# Binder design against a Ner winged helix-turn-helix protein

The target is the Ner winged helix-turn-helix DNA-binding domain-containing protein from Rhodobacterales.

Target sequence: MRHNDIPIDRARHARIKCELEIRGLKLTDLAQRIGVGASAVSSVSLGKSRSEKIEKYLASVLNQSVEELFPERYAQSEVAEEQSPGNAVNP

Starting binder: GSKREKADVWIDDDVLNVVYYKKGKPYLIGIDIYVVNGEIVIEEEIYEYEPMPEYEFDEEEFIRNAKKVGISEKTARKLAEIVKKAIAQ

Folding the sequences together gives this model.
């Protein structure tokens, strides 16, 4: 049994996968376009984790802004200056 | 930290996903496991500024999911041990 009722957004996830399926694409294809791993895309789409880079691409797939697709993660008018989120491996 | 290690396990698009918290660090580790031409591929990546996984690692669910993506039960059990050790580090 899971520990609590986690607000994973299955409806958003289903919409994203529906759009990919219509285009004949999988999450792995989107991961390649973004330059990340498949689990990263899946986890962000489900709401298990966050990544501004991935969230922007997901919103683009749905022809929406990130604020529309991820309202709980983006405070309105509060866009921080980000430095390499995503795969921030030190060079 | 001295918190109990946690990991989420799920399948999406024939990829077995494991995400766990790296103890003492502000980031998570993601492990992608899938099969291509009969070969198991394992990839690892870093997530930053992520919420912690909320579930304890479910070994039986991991094994069931590994079988669904084409991994034999014996191999799935070996992978589960490897993943548990990685999570515990």
């Amino acid at each position: 049994m899971r520990h609590n009722d986690i607000p994973i957004d299955r409806a958003r996830h289903a919409r994203i996968k529906c759009e990919l399926e219509i285009r004949g694409l999988k999450l792995t294809d989107l991961a390649q376009r973004i330059g990340v791993g498949a689990s990263a895309v899946s986890s962000v789409s489900l709401g298990k984790s966050r990544s501004e880079k991935i969230e922007k691409y997901l919103a683009s797939v749905l022809n929406q802004s990130v604020e529309e697709l991820f309202p709980e993660r983006y405070a309105q008018s509060e866009v921080a200056e980000e430095q390499s989120p995503g795969n921030a491996v030190n060079p | 930290g001295s918190k109990r290690e946690k990991a989420d396990v799920w399948i999406d698009d024939d990829v077995l996903n494991v995400v766990y918290y790296k103890k003492g660090k502000p980031y998570l580790i993601g492990i992608d496991i899938y099969v291509v031409n009969g070969e198991i591929v394992i990839e690892e990546e870093i997530y930053e500024y992520e919420p912690m996984p909320e579930y304890e690692f479910d070994e039986e669910e991991f094994i069931r999911n590994a079988k669904k993506v084409g991994i034999s039960e014996k191999t799935a059990r070996k992978l589960a041990e490897i993943v548990k050790k990685a999570i515990a580090q």

All structures and binding effects here come from computation, not measurement.

## Step 1: E48W

We first model E48W, and it appears to leave binding about the same, so the starting binder remains the reference, our best design so far. Whether glutamate or tryptophan, this binder loop residue only grazes the target's Arg50, so the large ring probably has little to bury against. Binder Tyr47 loses its hydrogen bond to the backbone of target Ser39 at no evident cost.

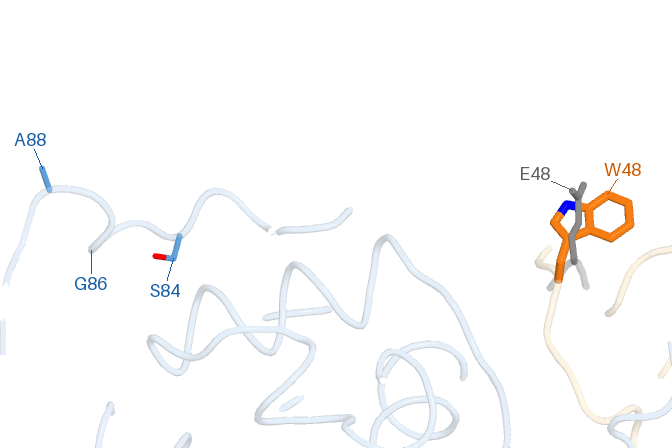
E48W, with the old side chain gray, the new one orange, and target Ser84, Gly86 and Ala88 blue. Here and below, any dashes link polar atoms that lie close in one sampled model; the text counts only contacts that most of the models share.

## Step 2: W10Q+E56S+D58Y

The W10Q+E56S+D58Y variant's predicted binding falls short of the reference, which we keep. Binder Trp10 normally lies against target Ser42, Ser43, Leu46 and Lys48, binder Asp58 pairs with target Arg2, and binder Glu56 has no regular partner. The variant cannot be placed reliably; losing either the broad indole or the charge pair could be responsible.

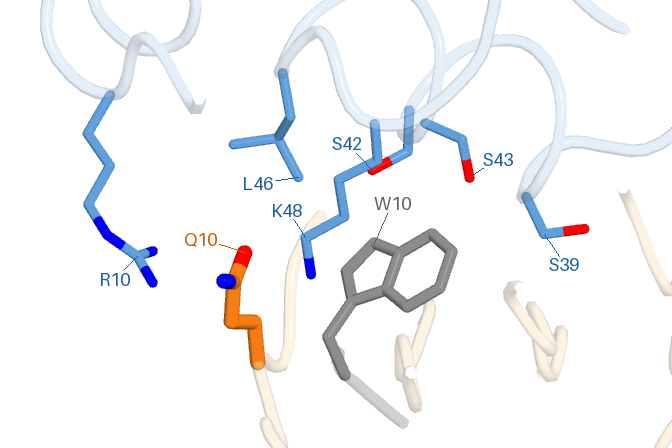
W10Q, with target Ser39, Ser42, Ser43, Leu46 and Lys48.

## Step 3: D32L+Y47M

Predicted engagement of the target wanes with D32L+Y47M, and the pair is dropped. In the reference, binder Asp32 and Tyr47 reach from their strands to hydrogen-bond with target Ser39 and the backbone around it. Neither new side chain can supply those bonds, but with two substitutions and an uncertain pose, the cause stays open.

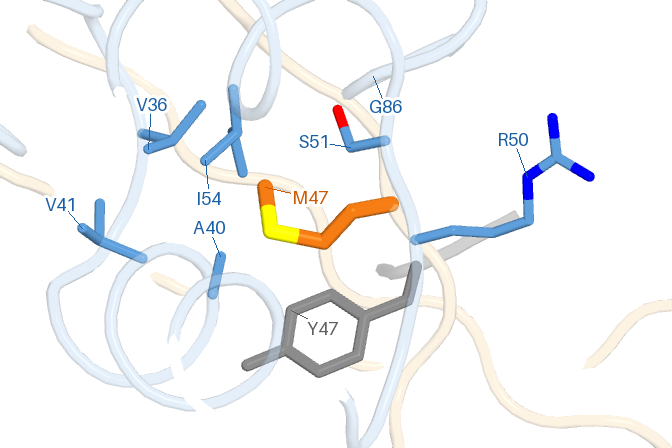
Y47M laid onto the earlier design's pose, with target Val36, Ala40, Val41 and Ile54.

## Step 4: Y49Q

Here we model Y49Q, which appears to enhance binding and becomes the reference. Tyr49, in a binder loop, merely brushes target Arg50, whereas glutamine settles against target Ala40, Ser49 and Ser51. A slimmer, flexible amide plausibly fits these small residues better. The gain comes even though binder Tyr47 gives up hydrogen bonding to target Ser39 and binder Asp13 stops packing against target Leu27.

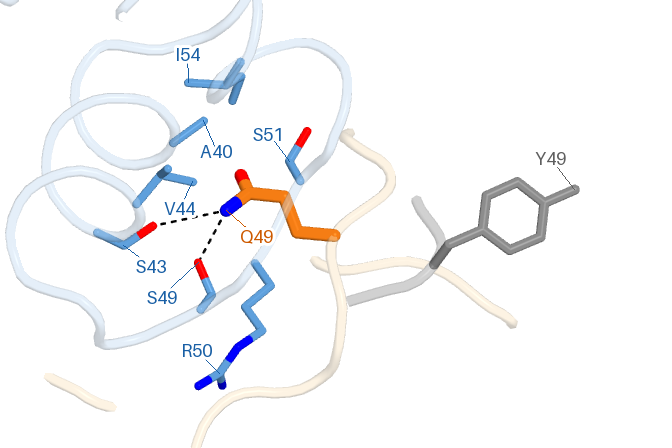
Y49Q, with the old binder laid onto the new pose beside target Ala40, Ser49, Arg50 and Ser51.

## Step 5: D12E+E48Y

In predicted binding, D12E+E48Y underperforms the reference and is set aside. Asp12, on the binder's first strand, hydrogen-bonds to target His13 and Ser42 and forms a salt bridge with target Lys17; binder Glu48 holds nothing consistently. Glutamate keeps the charge, so its extra length may upset that network, though no dependable pose emerges and E48Y could contribute.

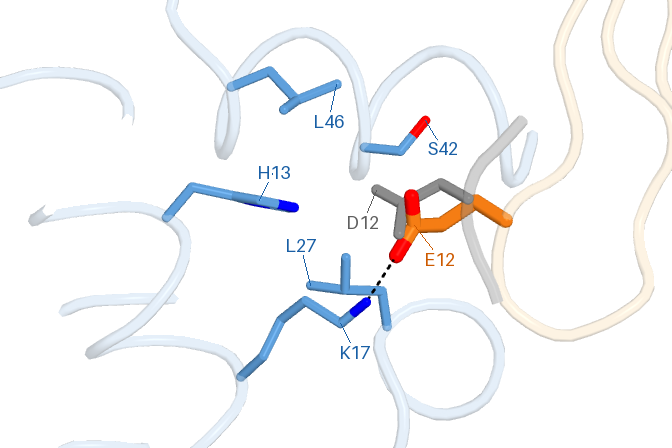
D12E, with target His13, Lys17, Leu27 and Ser42.

## Step 6: W10Y+D13R+E48A

Computed engagement drops sharply with W10Y+D13R+E48A, so the reference stands. Alongside trimming the binder's idle Glu48, this shrinks its Trp10 ring and reverses the charge of its Asp13, a salt-bridge partner of target Lys17. Poorer packing and repulsion are both reasonable guesses, but the variant's placement is too uncertain to say.

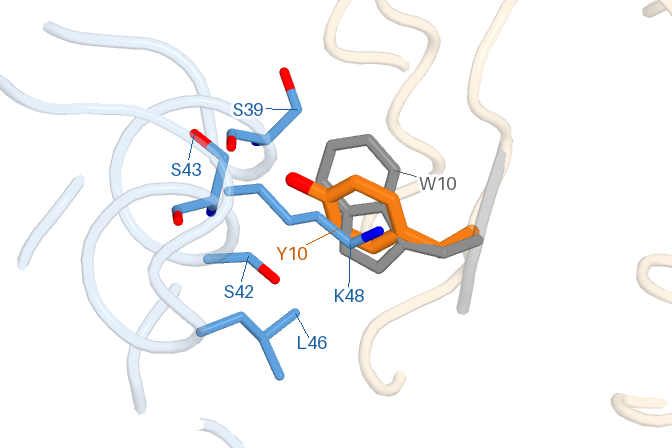
W10Y laid onto the earlier design's pose, with target Ser42, Ser43, Leu46 and Lys48.

## Step 7: D12Y+Y47A+E48M

The model now carries D12Y+Y47A+E48M, which appears to impair binding severely; none of it is kept. No convincing complex forms. Tyrosine removes the binder Asp12 carboxylate facing target His13 and Lys17, and alanine removes the binder Tyr47 ring resting on target Ala40. Either seems likelier to matter than the change at binder position 48.

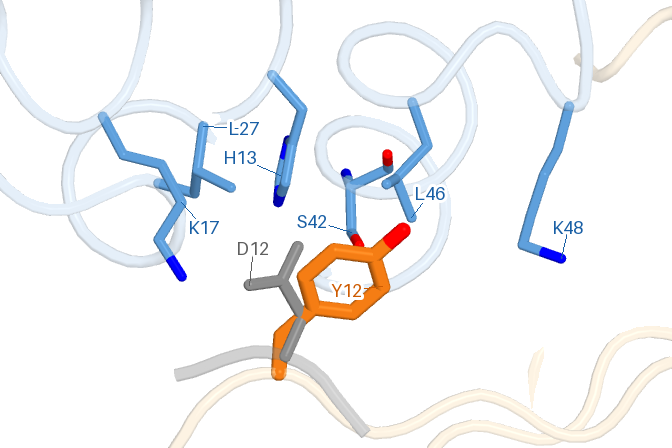
D12Y laid onto the earlier design's pose, with target His13, Lys17 and Ser42.

## Step 8: M52Y+P53E

The M52Y+P53E variant's predicted binding outperforms the reference, and both substitutions carry forward. Binder Met52 leans on target Lys48, while tyrosine also covers target Ser49. Binder position 53 has no lasting contact either way, and binder Gln49 slips off target Ser51. The ring's broader surface is the visible explanation, although replacing proline may also help the loop adjust.

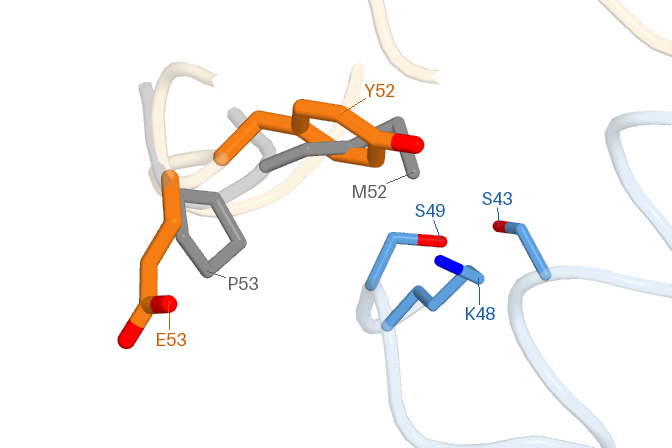
M52Y+P53E, with target Ser43, Lys48 and Ser49.

## Step 9: E56S

Predicted engagement weakens with E56S alone, so the binder keeps Glu56. In the current reference this loop residue hydrogen-bonds through its backbone to target His3. Serine loses that contact, suggesting an indirect effect on loop shape. New packing of binder Gln49 against target Ser51, and binder Tyr52 against target Ile6, apparently fails to compensate.

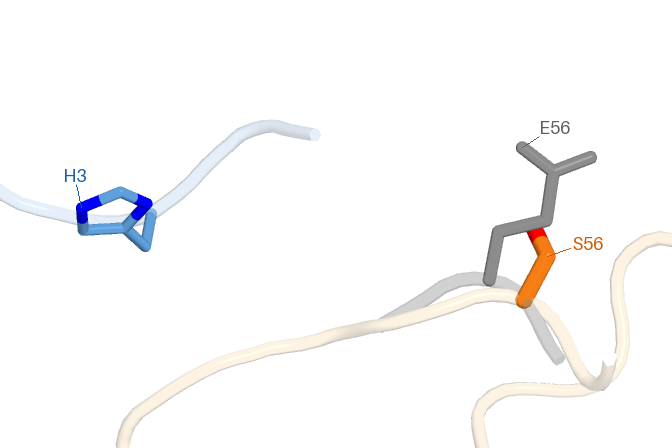
E56S, with target His3.

## Step 10: V15T

What we model here is V15T, and it appears to impair binding greatly, so valine stays. On the binder's second strand, Val15 sits against target Ala38; threonine only skims target Thr28. The two are similar in size, so a hydroxyl may be unwelcome where a methyl sat. Still, this modest contact change hardly explains so large an effect.

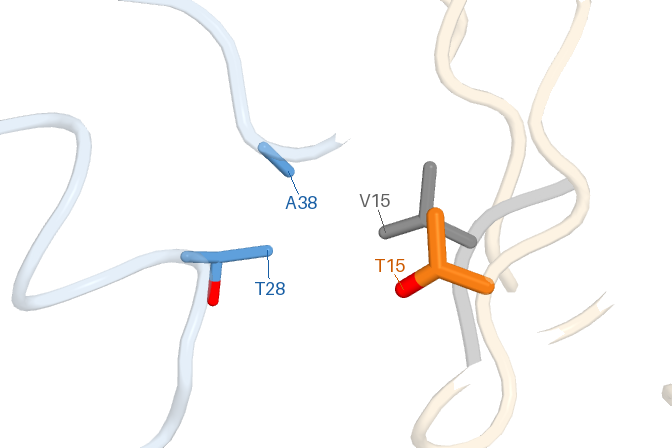
V15T, with target Thr28 and Ala38.

## Step 11: N17H+E45S+P51V

In computed binding, N17H+E45S+P51V surpasses the reference and replaces it. Binder Asn17 contacts only target Ser39; histidine trades a hydrogen bond to that backbone for packing across target Ala38, Ser39 and Ser42. Binder Ser45 retains just a trace of the glutamate's hold on target Gly37, and binder position 51 remains marginal. The imidazole's wider coverage of the helix may drive the gain, but it is never tested alone. Binder Val15 also leaves target Ala38, so that contact looks dispensable here.

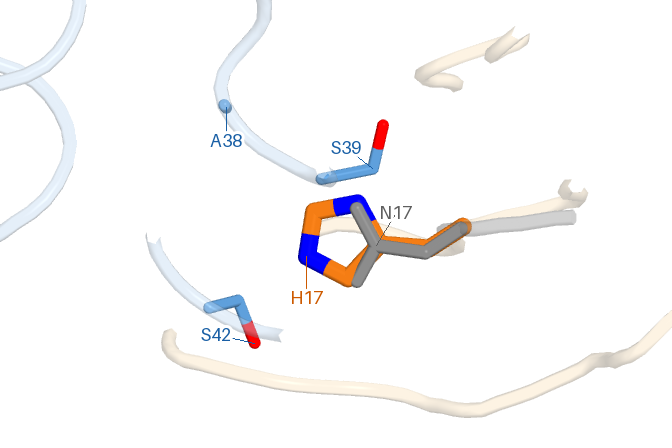
N17H, with target Ala38, Ser39 and Ser42.

## Step 12: D8W+D12M+Q49R

Modeled engagement falls steeply with D8W+D12M+Q49R, which is discarded. The binder loses the aspartates that pair with target Lys48 and Lys17, along with its Gln49, which by now hydrogen-bonds to target Ser43, Ser49 and the Ala40 backbone. There is no trustworthy pose, but removing acids and adding arginine plausibly suits this basic surface poorly.

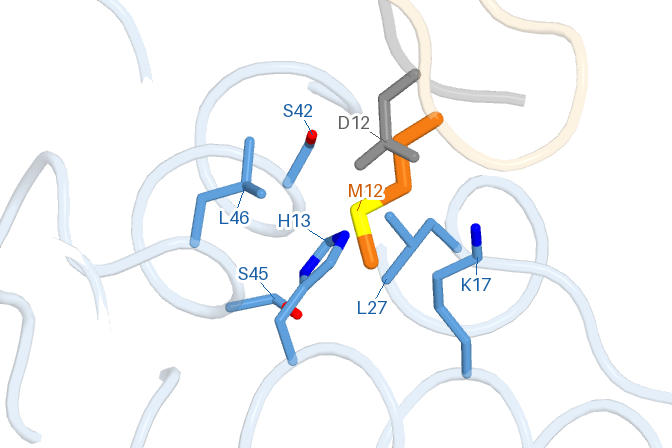
D12M, with target His13, Lys17, Leu27 and Ser42.

## Step 13: I11V+K74E

Modeling I11V+K74E appears to leave binding essentially unaffected, and the reference is unchanged. Binder position 11, on the first strand, and position 74, on the second helix, make no sustained target contact before or after. Strand side chains alternate faces, which probably explains why position 11 is quiet between two interface residues.

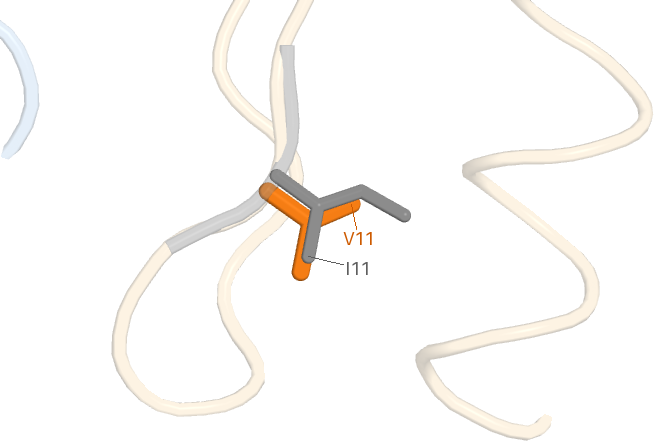
I11V, with no target residue near enough to draw.

## Step 14: D32E+Q49D+V51A

The D32E+Q49D+V51A variant's predicted binding trails the reference, so we leave it behind. Binder Glu32 still hydrogen-bonds to target Ser39 but loses target Ala38. Binder Asp49 forfeits the glutamine's hydrogen bonds, and binder Ala51 finds no stable partner. Binder Tyr52 also loses its backbone pairing with target Lys48. Reach may be the problem, too long at 32 or too short at 49, though the effects cannot be separated.

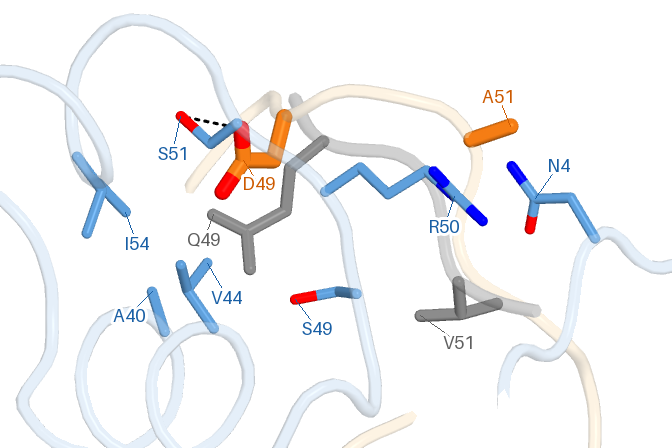
Q49D+V51A, with target Ala40, Ser49, Arg50 and Ser51.

## Step 15: Y47M

Predicted engagement strengthens with Y47M alone, making it the new reference. Binder Tyr47 hydrogen-bonds to target Ser39 and rests on target Ala40; methionine nestles against both. Its flexibility may give a fit worth more than that bond and the one binder Gln49 loses to target Ser43. This casts suspicion on D32L in step 3, although the surrounding binder has since changed.

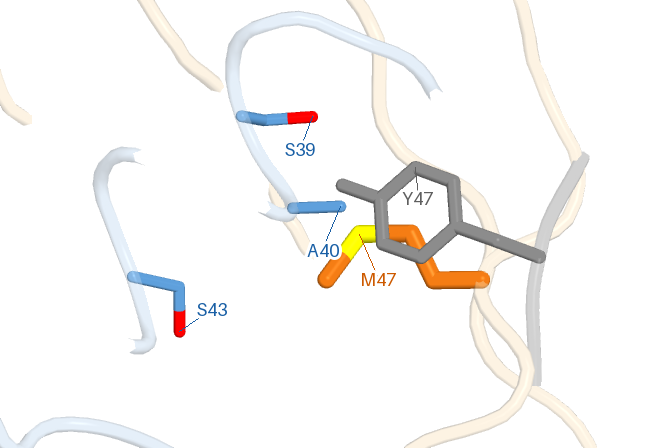
Y47M, with target Ser39, Ala40 and Ser43.

## Step 16: V19Y+Q49Y+E50D

Here the model carries V19Y+Q49Y+E50D, which appears to impair binding badly and is not adopted. Binder Val19 scarcely reaches target Ser39, whereas tyrosine presses against target Ser39, Ala40 and Ser43, and the pose shifts. Binder Tyr49 loses the glutamine's network, and binder Asp50 keeps the backbone pairing with target Arg50 but not the salt bridge. Binder Tyr52 lets go of target Gly47 and Lys48. The added bulk may push the loop out of position.

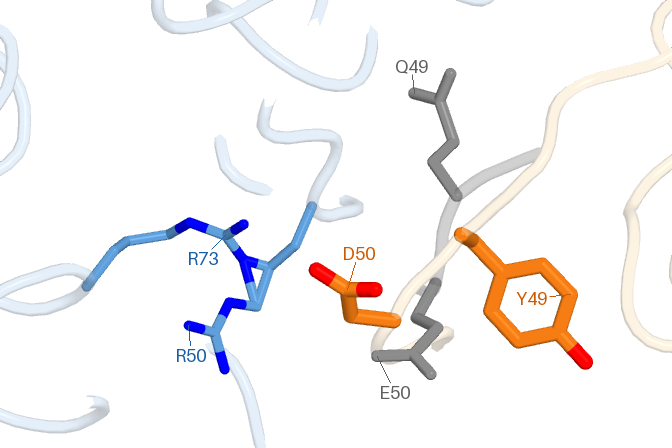
Q49Y+E50D, with the old binder laid onto the new pose beside target Arg50 and Arg73.

## The resulting design: N17H+E45S+Y47M+Y49Q+P51V+M52Y+P53E

The best design is the reference from step 15, which also carries the substitutions of steps 4, 8 and 11. Its predicted binding is far better than the starting binder's, and its interface is modeled with confidence.

Final binder: GSKREKADVWIDDDVLHVVYYKKGKPYLIGIDIYVVNGEIVIEESIMEQEVYEEYEFDEEEFIRNAKKVGISEKTARKLAEIVKKAIAQ

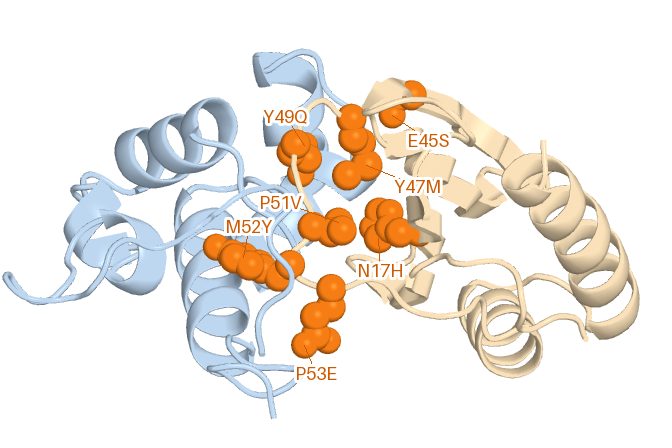
The whole final complex, with the target pale blue, the binder pale orange, and side chains that differ from the start as orange spheres.

## What this target wants from a binder

The predictions favor acids facing the target's basic residues: binder Asp8 against target Lys48, binder Asp12 and Asp13 against target Lys17, and binder Glu50 against target Arg50. Over the target helix from Ala38 to Leu46, they favor broad rings at binder Trp10 and His17, a short hydrogen-bonding acid at binder Asp32, and a flexible hydrophobic chain at binder Met47. Along the target loop from Gly47 to Ser51, they favor a neutral amide at binder Gln49 and an aromatic ring at binder Tyr52, with backbone pairing from binder positions 50 and 52. Only Y49Q and Y47M are isolated gains; the other preferences are inferred from contacts and combined substitutions.

The predictions disfavor threonine at binder position 15 and serine at 56, each tested alone. Less directly, they argue against removing or resizing the binder's interface acids, shrinking its Trp10, or putting a bulky or charged residue at its position 49. Substitutions at binder positions 11, 48 and 74 show no predicted benefit.